Interviewer: An arginine in one of the target's loops meets the binder's backbone. The target is a MobA-like NTP transferase domain-containing protein from Candidatus Cloacimonas sp.: MKNLTPSDICAIILASGKGTRFGIPKSEAMVDGLLFSQMISRSLLETGIRNIVLAKDLETSSMLESLRRSIADIKGVFSHYLIWPVDHPFVHGSTLDILVESAVQNPDCIIKPEYLGRRGHPIIIPRNLDIQNPVYETLREILRHSGVGSVIVAVDDPGIMQNVNTLEDLNRFTDKGY

The starting minibinder is: HSSELFKEVMRELEEYERKLMEILKASVDESKKEERRKKVDAAFKMYGKINKKIPGLSVKEQIEVFRRIEYIEDKM

Predicted structure:
């Protein structure tokens, strides 16, 4: 039980959806030749998390439905899931290190990052969090009503809050001018 | 010229695959965190450069490159 390592975590990148904010699907935007999902995979691998699921091209009506389907299809056994919306590509691997350490110290808790008093992504959840409970329609509802405790982890990384919805957002969060 | 670019891309994909497999097979060791970061950074910089070259290929060449990328990614 005391042996939580990055290999016990399955990361789920939530990239499903037909809405676009650039005239292309968000899963196809690139920075320095990398898709957002590839930037996220880079950060995950830097942390040592190697079990990565890309929830892409699912015909679902919501983020929670995509998450539910992804978890149901996972073949291996993991103690934790790391949930990462694809529109947050700028989270550093060092931030993930801090989140994973918090999960090691609090293995039964939901782990959420915070930057300057504001919560963001990704989050880490324990496997026993009842994601499949049909009473709830959003992940937020599950997190609020599960009875599973939360640990808020202060990180020095604005990327946890930098969701890219438009080309203006992308230009604002990079020096490259897209 | 596109056949020369295609050969270059395929060589770079082979090198990227080798770098990625090294990362995936290495034990996760806290004492080697900086080494892991450097290996991952190098691999993804290479991947980014490869991706930028793909539009310069013919349609047939792009299809083969995407099949190879899919094969590499299935190992994750």
């Amino acid at each position: 039980m005391k042996n939580l390592t990055p290999s016990d975590i399955c990361a789920i990148i939530l990239a499903s959806g037909k809405g676009t904010r650039f005239g292309i699907p968000k899963s196809e935007a690139m920075v320095d030749g990398l898709l957002f999902s590839q930037m996220i995979s880079r950060s995950l691998l830097e942390t040592g998390i190697r079990n990565i699921v890309l929830a892409k091209d699912l015909e679902t009506s919501s983020m929670l439905e995509s998450l539910r389907r992804s978890i149901a299809d996972i073949k291996g056994v993991f103690s934790h899931y790391l949930i990462w919306p694809v529109d947050h590509p700028f989270v550093h691997g060092s931030t993930l290190d801090i989140l994973v350490e918090s999960a090691v110290q609090n293995p039964d808790c939901i782990i959420k990052p915070e930057y300057l008093g504001r919560r963001g992504h990704p989050i880490i959840i324990p496997r026993n969090l009842d994601i499949q409970n049909p009473v709830y329609e959003t992940l937020r509802e599950i997190l609020r009503h599960s009875g599973v405790g939360s640990v808020i982890v202060a990180v020095d990384d604005p990327g946890i809050m930098q969701n890219v919805n438009t080309l203006e957002d992308l230009n604002r969060f990079t020096d490259k001018g897209y | 010229h596109s056949s020369e670019l295609f050969k270059e891309v395929m060589r770079e994909l082979e090198e990227y695959e080798r770098k990625l497999m090294e990362i995936l097979k290495a034990s996760v060791d806290e004492s080697k965190k900086e080494e892991r970061r450097k290996k991952v950074d190098a691999a993804f910089k290479m991947y980014g450069k490869i991706n930028k070259k793909i539009p310069g290929l013919s349609v047939k060449e792009q299809i083969e490159v995407f099949r190879r990328i899919e094969y590499i990614e299935d190992k994750m």

What does that arginine do?

Designer: It is target Arg50, and it hydrogen-bonds to the backbone of binder Leu24 and Ala26. The binder's second helix then runs past target Glu46, Leu45, Arg42, Gln38 and Leu34. These structures are modeled, so every effect on binding is a prediction, not a measurement.

Interviewer: Start on that helix, with serine in place of Phe44 and phenylalanine in place of Tyr47.

Designer: That candidate ranks far worse than the start, with no reliable pose. Phe44 lies against target Leu34, Gln38, Ser41, Arg42 and Leu45, a surface serine is probably too small to cover. Phenylalanine also lacks Tyr47's hydroxyl for bonding to Gln38.

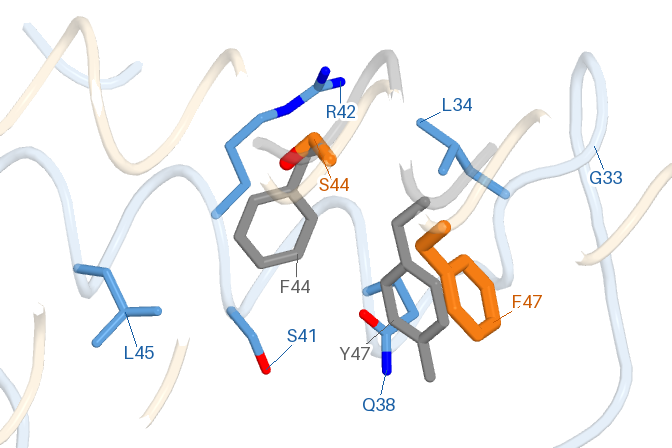
Serine in place of Phe44 and phenylalanine in place of Tyr47, near target Leu34, Gln38 and Leu45, with old side chains gray, new ones orange and target residues blue. Dashes in these pictures mark polar contacts in a single prediction; the description keeps to bonds found in a majority of the models.

Interviewer: What about glutamine in place of Leu24 and tryptophan in place of Ala26?

Designer: They are expected to hurt badly. Both keep their backbone bonds to target Arg50, and glutamine adds a bond, so local contacts don't explain it. Farther away, binder Asn51 loses its bond to target Gln38, and binder Lys52 leaves the target.

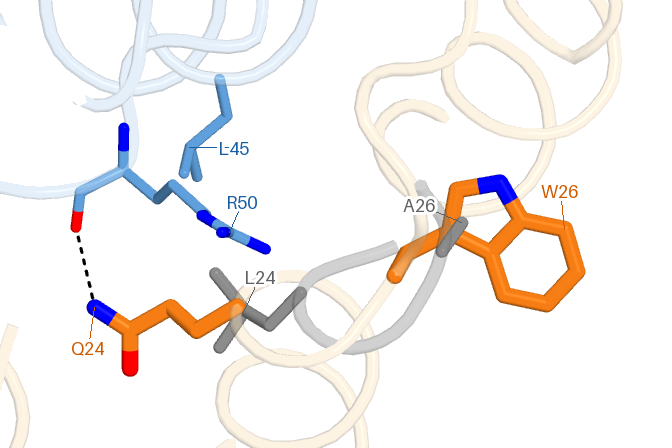
Glutamine in place of Leu24 and tryptophan in place of Ala26, near target Leu45 and Arg50.

Interviewer: Lysine in place of Arg36, with asparagine in place of Arg37?

Designer: This ranks much lower, and its placement is uncertain. Arg36 bonds to the backbone of target Glu46, while Arg37 rests against that residue. The shorter replacements may not reach.

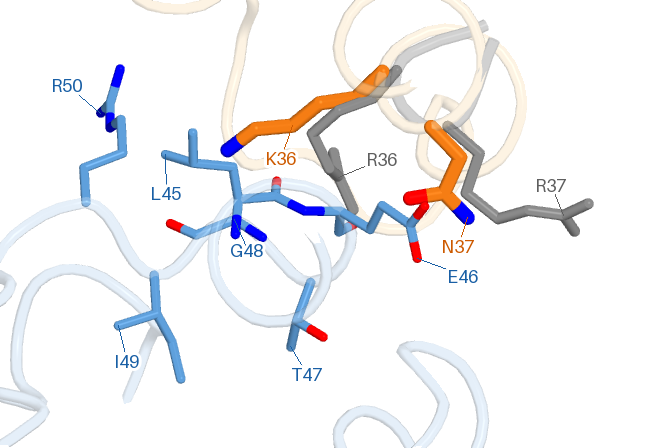
Lysine in place of Arg36 and asparagine in place of Arg37, overlaid on the earlier pose near target Glu46 and Gly48.

Interviewer: Histidine in place of Tyr47, and tyrosine in place of Asn51?

Designer: The pair is predicted to be deleterious. Histidine keeps the bond to target Gln38 and adds one to Gly33's backbone. Tyrosine touches target Met30 but gives up asparagine's bonds to Gly33 and Gln38, which may be the cost.

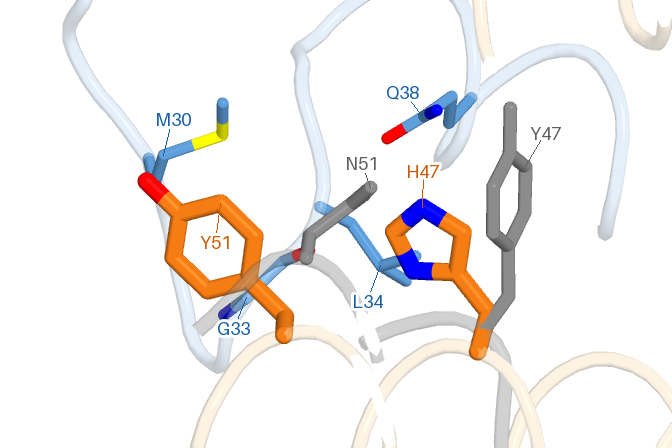
Histidine in place of Tyr47 and tyrosine in place of Asn51, near target Met30, Gly33 and Gln38.

Interviewer: Aspartate in place of Val28, with alanine in place of the binder's Gly48?

Designer: That ranks better and becomes the best design so far, so both mutations carry forward. Valine only leans on target Pro6 and Gly48, whereas aspartate hydrogen-bonds to target Thr5 and Ser7. Alanine, which suits helices better than glycine, settles against target Gly33 and Leu34. Either could be responsible.

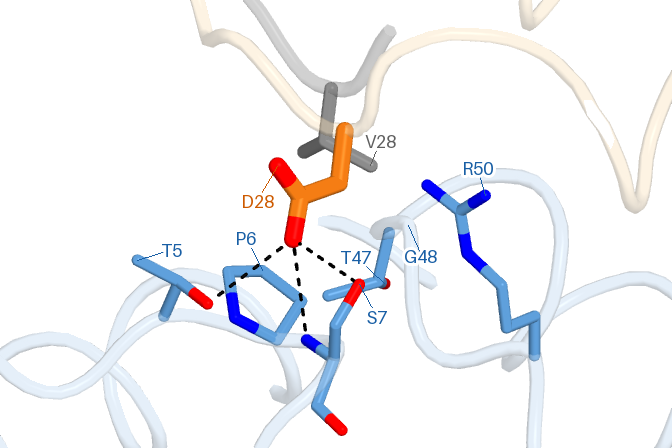
Aspartate in place of Val28, near target Thr5, Pro6 and Ser7.

Interviewer: On that design, leucine in place of Val40 and tyrosine in place of Asn51?

Designer: It ranks far lower, without a dependable pose. Valine fits against target Arg42, Leu45 and Glu46, where leucine may be too long, and asparagine's bonding amide is gone again.

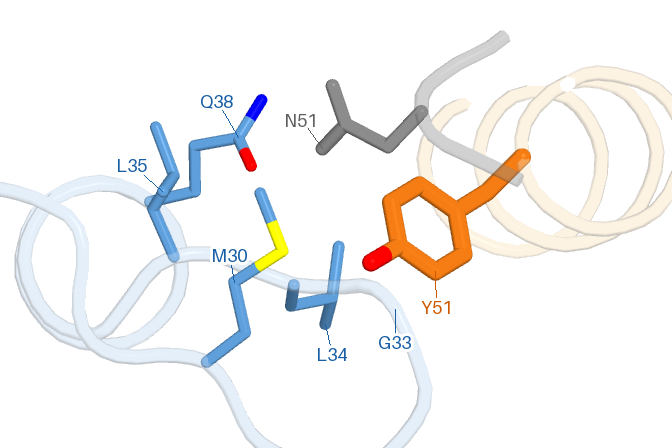
Tyrosine in place of Asn51, near target Met30, Gly33 and Gln38.

Interviewer: Glutamate in place of Lys25, plus tryptophan in place of Tyr47?

Designer: The candidate ranks worse. Position 25 only grazes target Arg50 either way. Tryptophan still covers target Leu34 and Gln38 but loses the hydrogen bond, and its bulk may fit poorly.

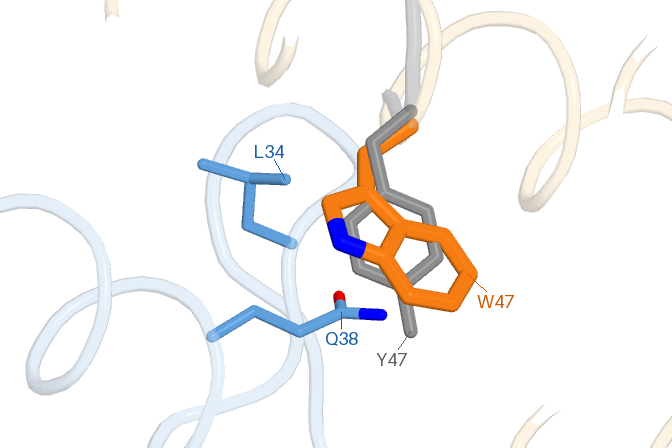
Tryptophan in place of Tyr47, near target Leu34 and Gln38.

Interviewer: Leucine in place of Phe44, with arginine in place of Glu73?

Designer: They are expected to hurt greatly, and no trustworthy complex emerges. Glu73 hardly reaches the target, so I suspect the lost ring: leucine is hydrophobic but lacks that broad, flat face.

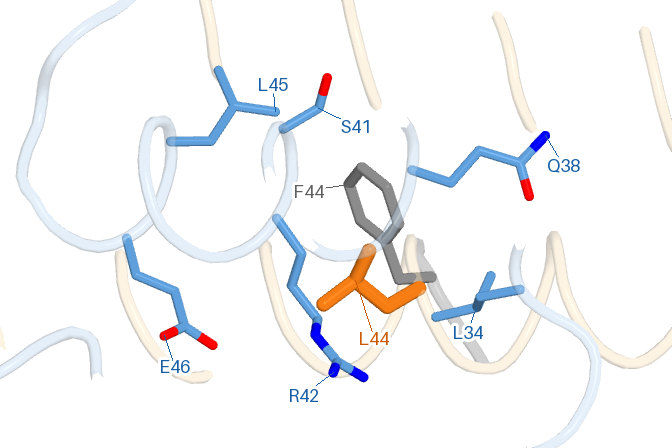
Leucine in place of Phe44, overlaid on the earlier pose near target Leu34, Arg42 and Leu45.

Interviewer: Tyrosine in place of Ile23 and threonine in place of Phe44?

Designer: This ranks far worse too, with the pose unresolved. Both original residues touch target Leu45, so the mutations may disturb that hydrophobic contact from two sides.

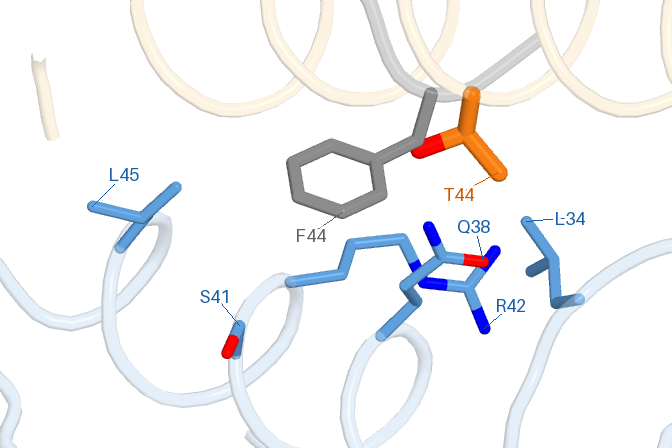
Threonine in place of Phe44, near target Leu34, Arg42 and Leu45.

Interviewer: Glutamate in place of both Leu24 and Lys33?

Designer: That is predicted to be strongly deleterious, and the docking is unreliable. Leu24 rests on target Arg50, and Lys33 forms a salt bridge with target Asp97. Reversing the lysine's charge could turn attraction into repulsion.

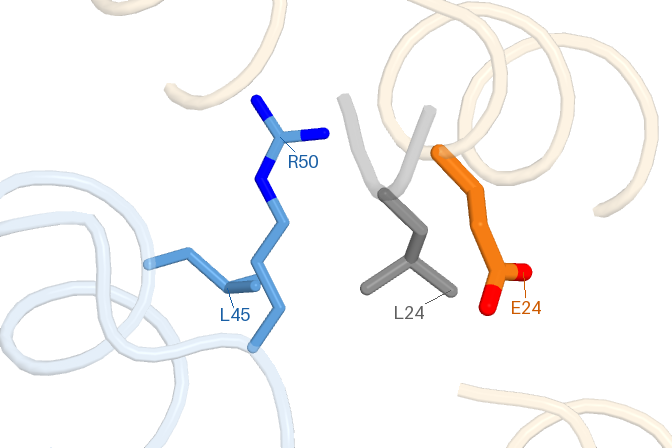
Glutamate in place of Leu24, near target Leu45 and Arg50.

Interviewer: Isoleucine in place of Leu24, and alanine in place of Arg36?

Designer: These rank much lower. Isoleucine loses the backbone bond to target Arg50 and most of the contact, while alanine cannot replace arginine's bond to target Glu46. A new salt bridge from binder Asp28 to Arg50 apparently doesn't compensate.

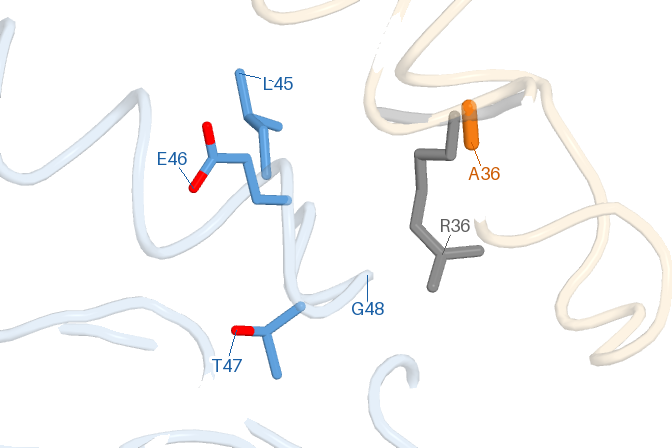
Alanine in place of Arg36, near target Glu46 and Gly48.

Interviewer: Lysine in place of Arg37, with leucine in place of Tyr47?

Designer: This ranks higher, and both mutations join the best design so far. Lysine keeps the positive charge and the contact with target Glu46. Leucine still covers target Leu34 and Gln38 without a hydrogen bond, while binder Glu73 gains one to Gln38. Perhaps compact packing suffices here, though neither mutation is tested alone.

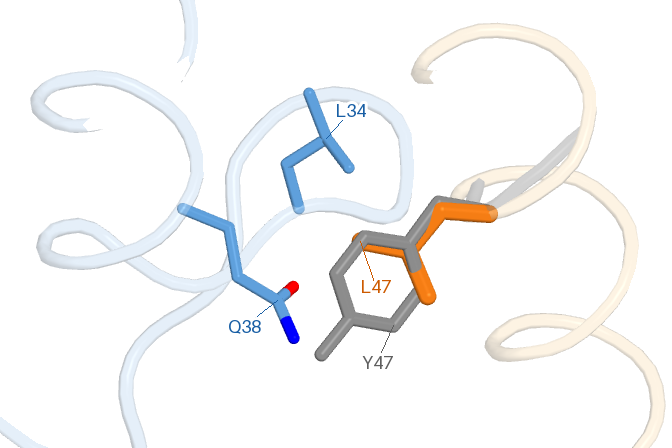
Leucine in place of Tyr47, near target Leu34 and Gln38.

Interviewer: Valine in place of Ala26 and threonine in place of Val40?

Designer: They are predicted to be neutral. The bond from position 26 to target Arg50 uses the backbone and survives. Threonine, shaped like valine, stays against target Arg42 and Glu46 but loses Leu45.

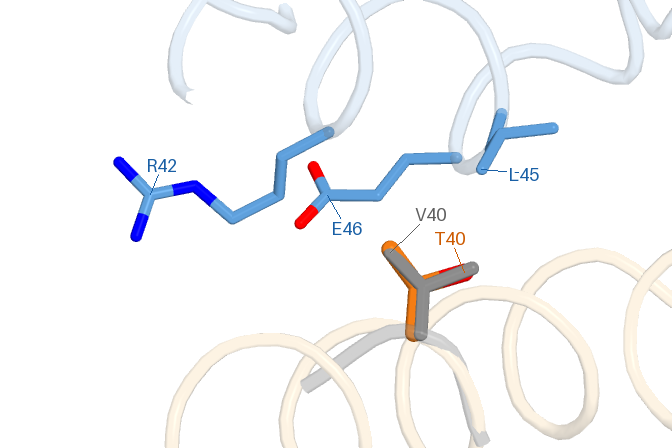
Threonine in place of Val40, near target Arg42, Leu45 and Glu46.

Interviewer: Glutamine in place of Ser27, and tyrosine in place of Phe44?

Designer: The ranking barely moves. Position 27 still only brushes target Arg50. Tyrosine preserves phenylalanine's contacts, which suggests that the aromatic ring is what matters.

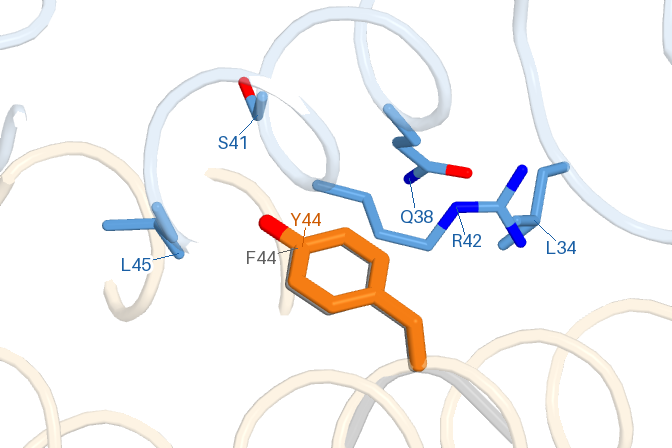
Tyrosine in place of Phe44, near target Leu34, Arg42 and Leu45.

Interviewer: Glutamate in place of Ala48, with tryptophan in place of Asn51?

Designer: That ranks worse. Glutamate gains a salt bridge with target Arg42, and tryptophan touches more of the target. But glutamate leaves target Gly33, as does binder Lys52, and tryptophan loses the bond to its backbone. Larger side chains may fit that loop poorly.

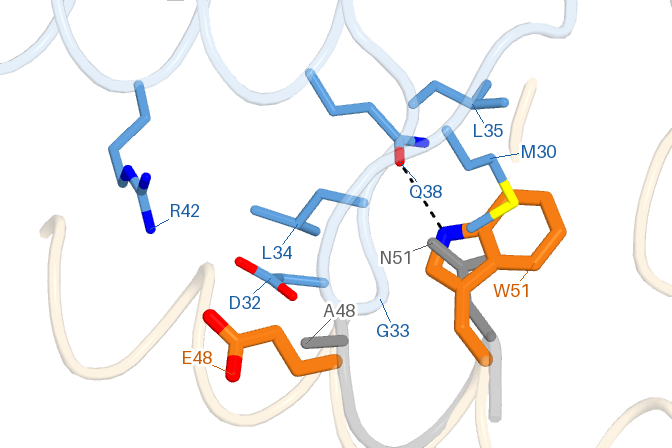
Glutamate in place of Ala48 and tryptophan in place of Asn51, near target Gly33, Gln38 and Arg42.

Interviewer: Glutamine in place of Asn51 and proline in place of Val59?

Designer: The candidate ranks about the same. Glutamine loses contact with target Met30, but its amide keeps the bonds to Gly33 and Gln38. Position 59 makes no lasting target contact either way.

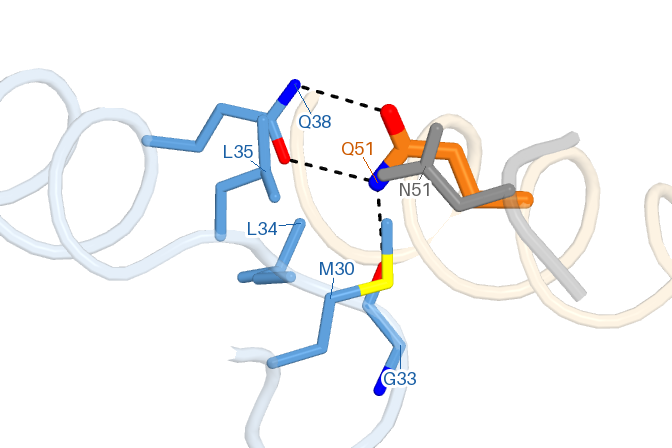
Glutamine in place of Asn51, near target Met30, Gly33 and Gln38.

Interviewer: Leucine in place of Phe6, plus lysine in place of Asp28?

Designer: These are expected neither to help nor to hurt. Binder position 6 is off the interface. Lysine drops the bonds to target Thr5 and Ser7 and brings positive charge near Arg50. Extra bonds from binder Arg36 to the target's backbone may offset that.

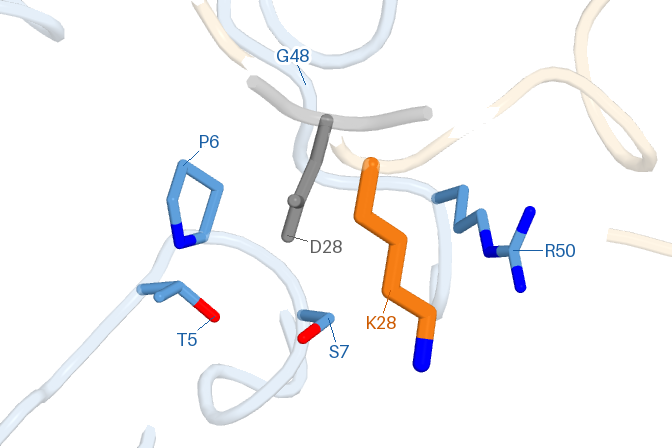
Lysine in place of Asp28, near target Thr5, Ser7 and Arg50.

Interviewer: Isoleucine in place of Ser27, and asparagine in place of Asp28?

Designer: Again the prediction is neutral. Asparagine loses aspartate's bonds, and binder Leu24 and Ala26 lose theirs to target Arg50. Isoleucine's new packing against target Leu45, Gly48 and Arg50 may make up the difference.

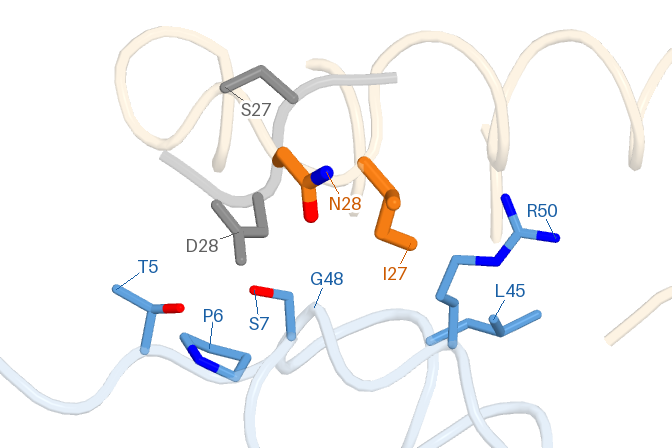
Isoleucine in place of Ser27 and asparagine in place of Asp28, near target Ser7, Leu45 and Arg50.

Interviewer: Which design comes out best overall?

Designer: The one carrying Asp28, Lys37, Leu47 and Ala48. It ranks far better than the start, with a confidently predicted interface: HSSELFKEVMRELEEYERKLMEILKASDDESKKEERKKKVDAAFKMLAKINKKIPGLSVKEQIEVFRRIEYIEDKM

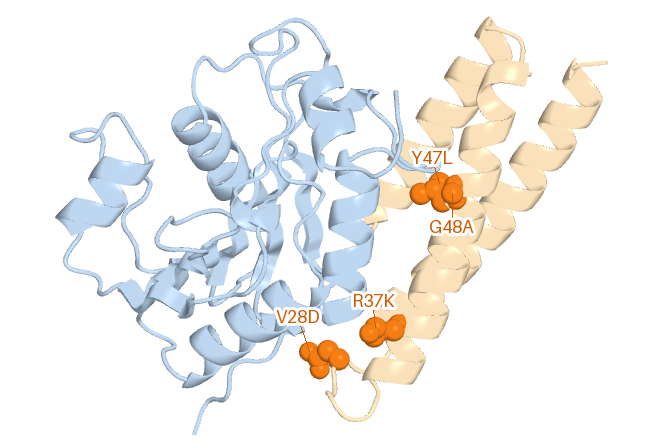
The final complex, with the target pale blue, the binder pale orange and side chains that differ from the start as orange spheres.

Interviewer: So what does this target want from a binder?

Designer: The predictions favor an aromatic ring at binder position 44, between target Leu34 and Leu45, flanked by a valine-sized residue at 40, leucine at 47 and alanine at 48. They favor an amide at 51 for target Gly33 and Gln38, Arg36 and a positive residue at 37 beside target Glu46, Lys33 opposite target Asp97, and Leu24 against target Arg50. Aspartate at 28 bonds well but appears replaceable.

They disfavor losing the ring at 44, large aromatics at 51, tryptophan at 47, and replacing Leu24 or Arg36. Since the mutations come in pairs, each single-position preference remains an inference.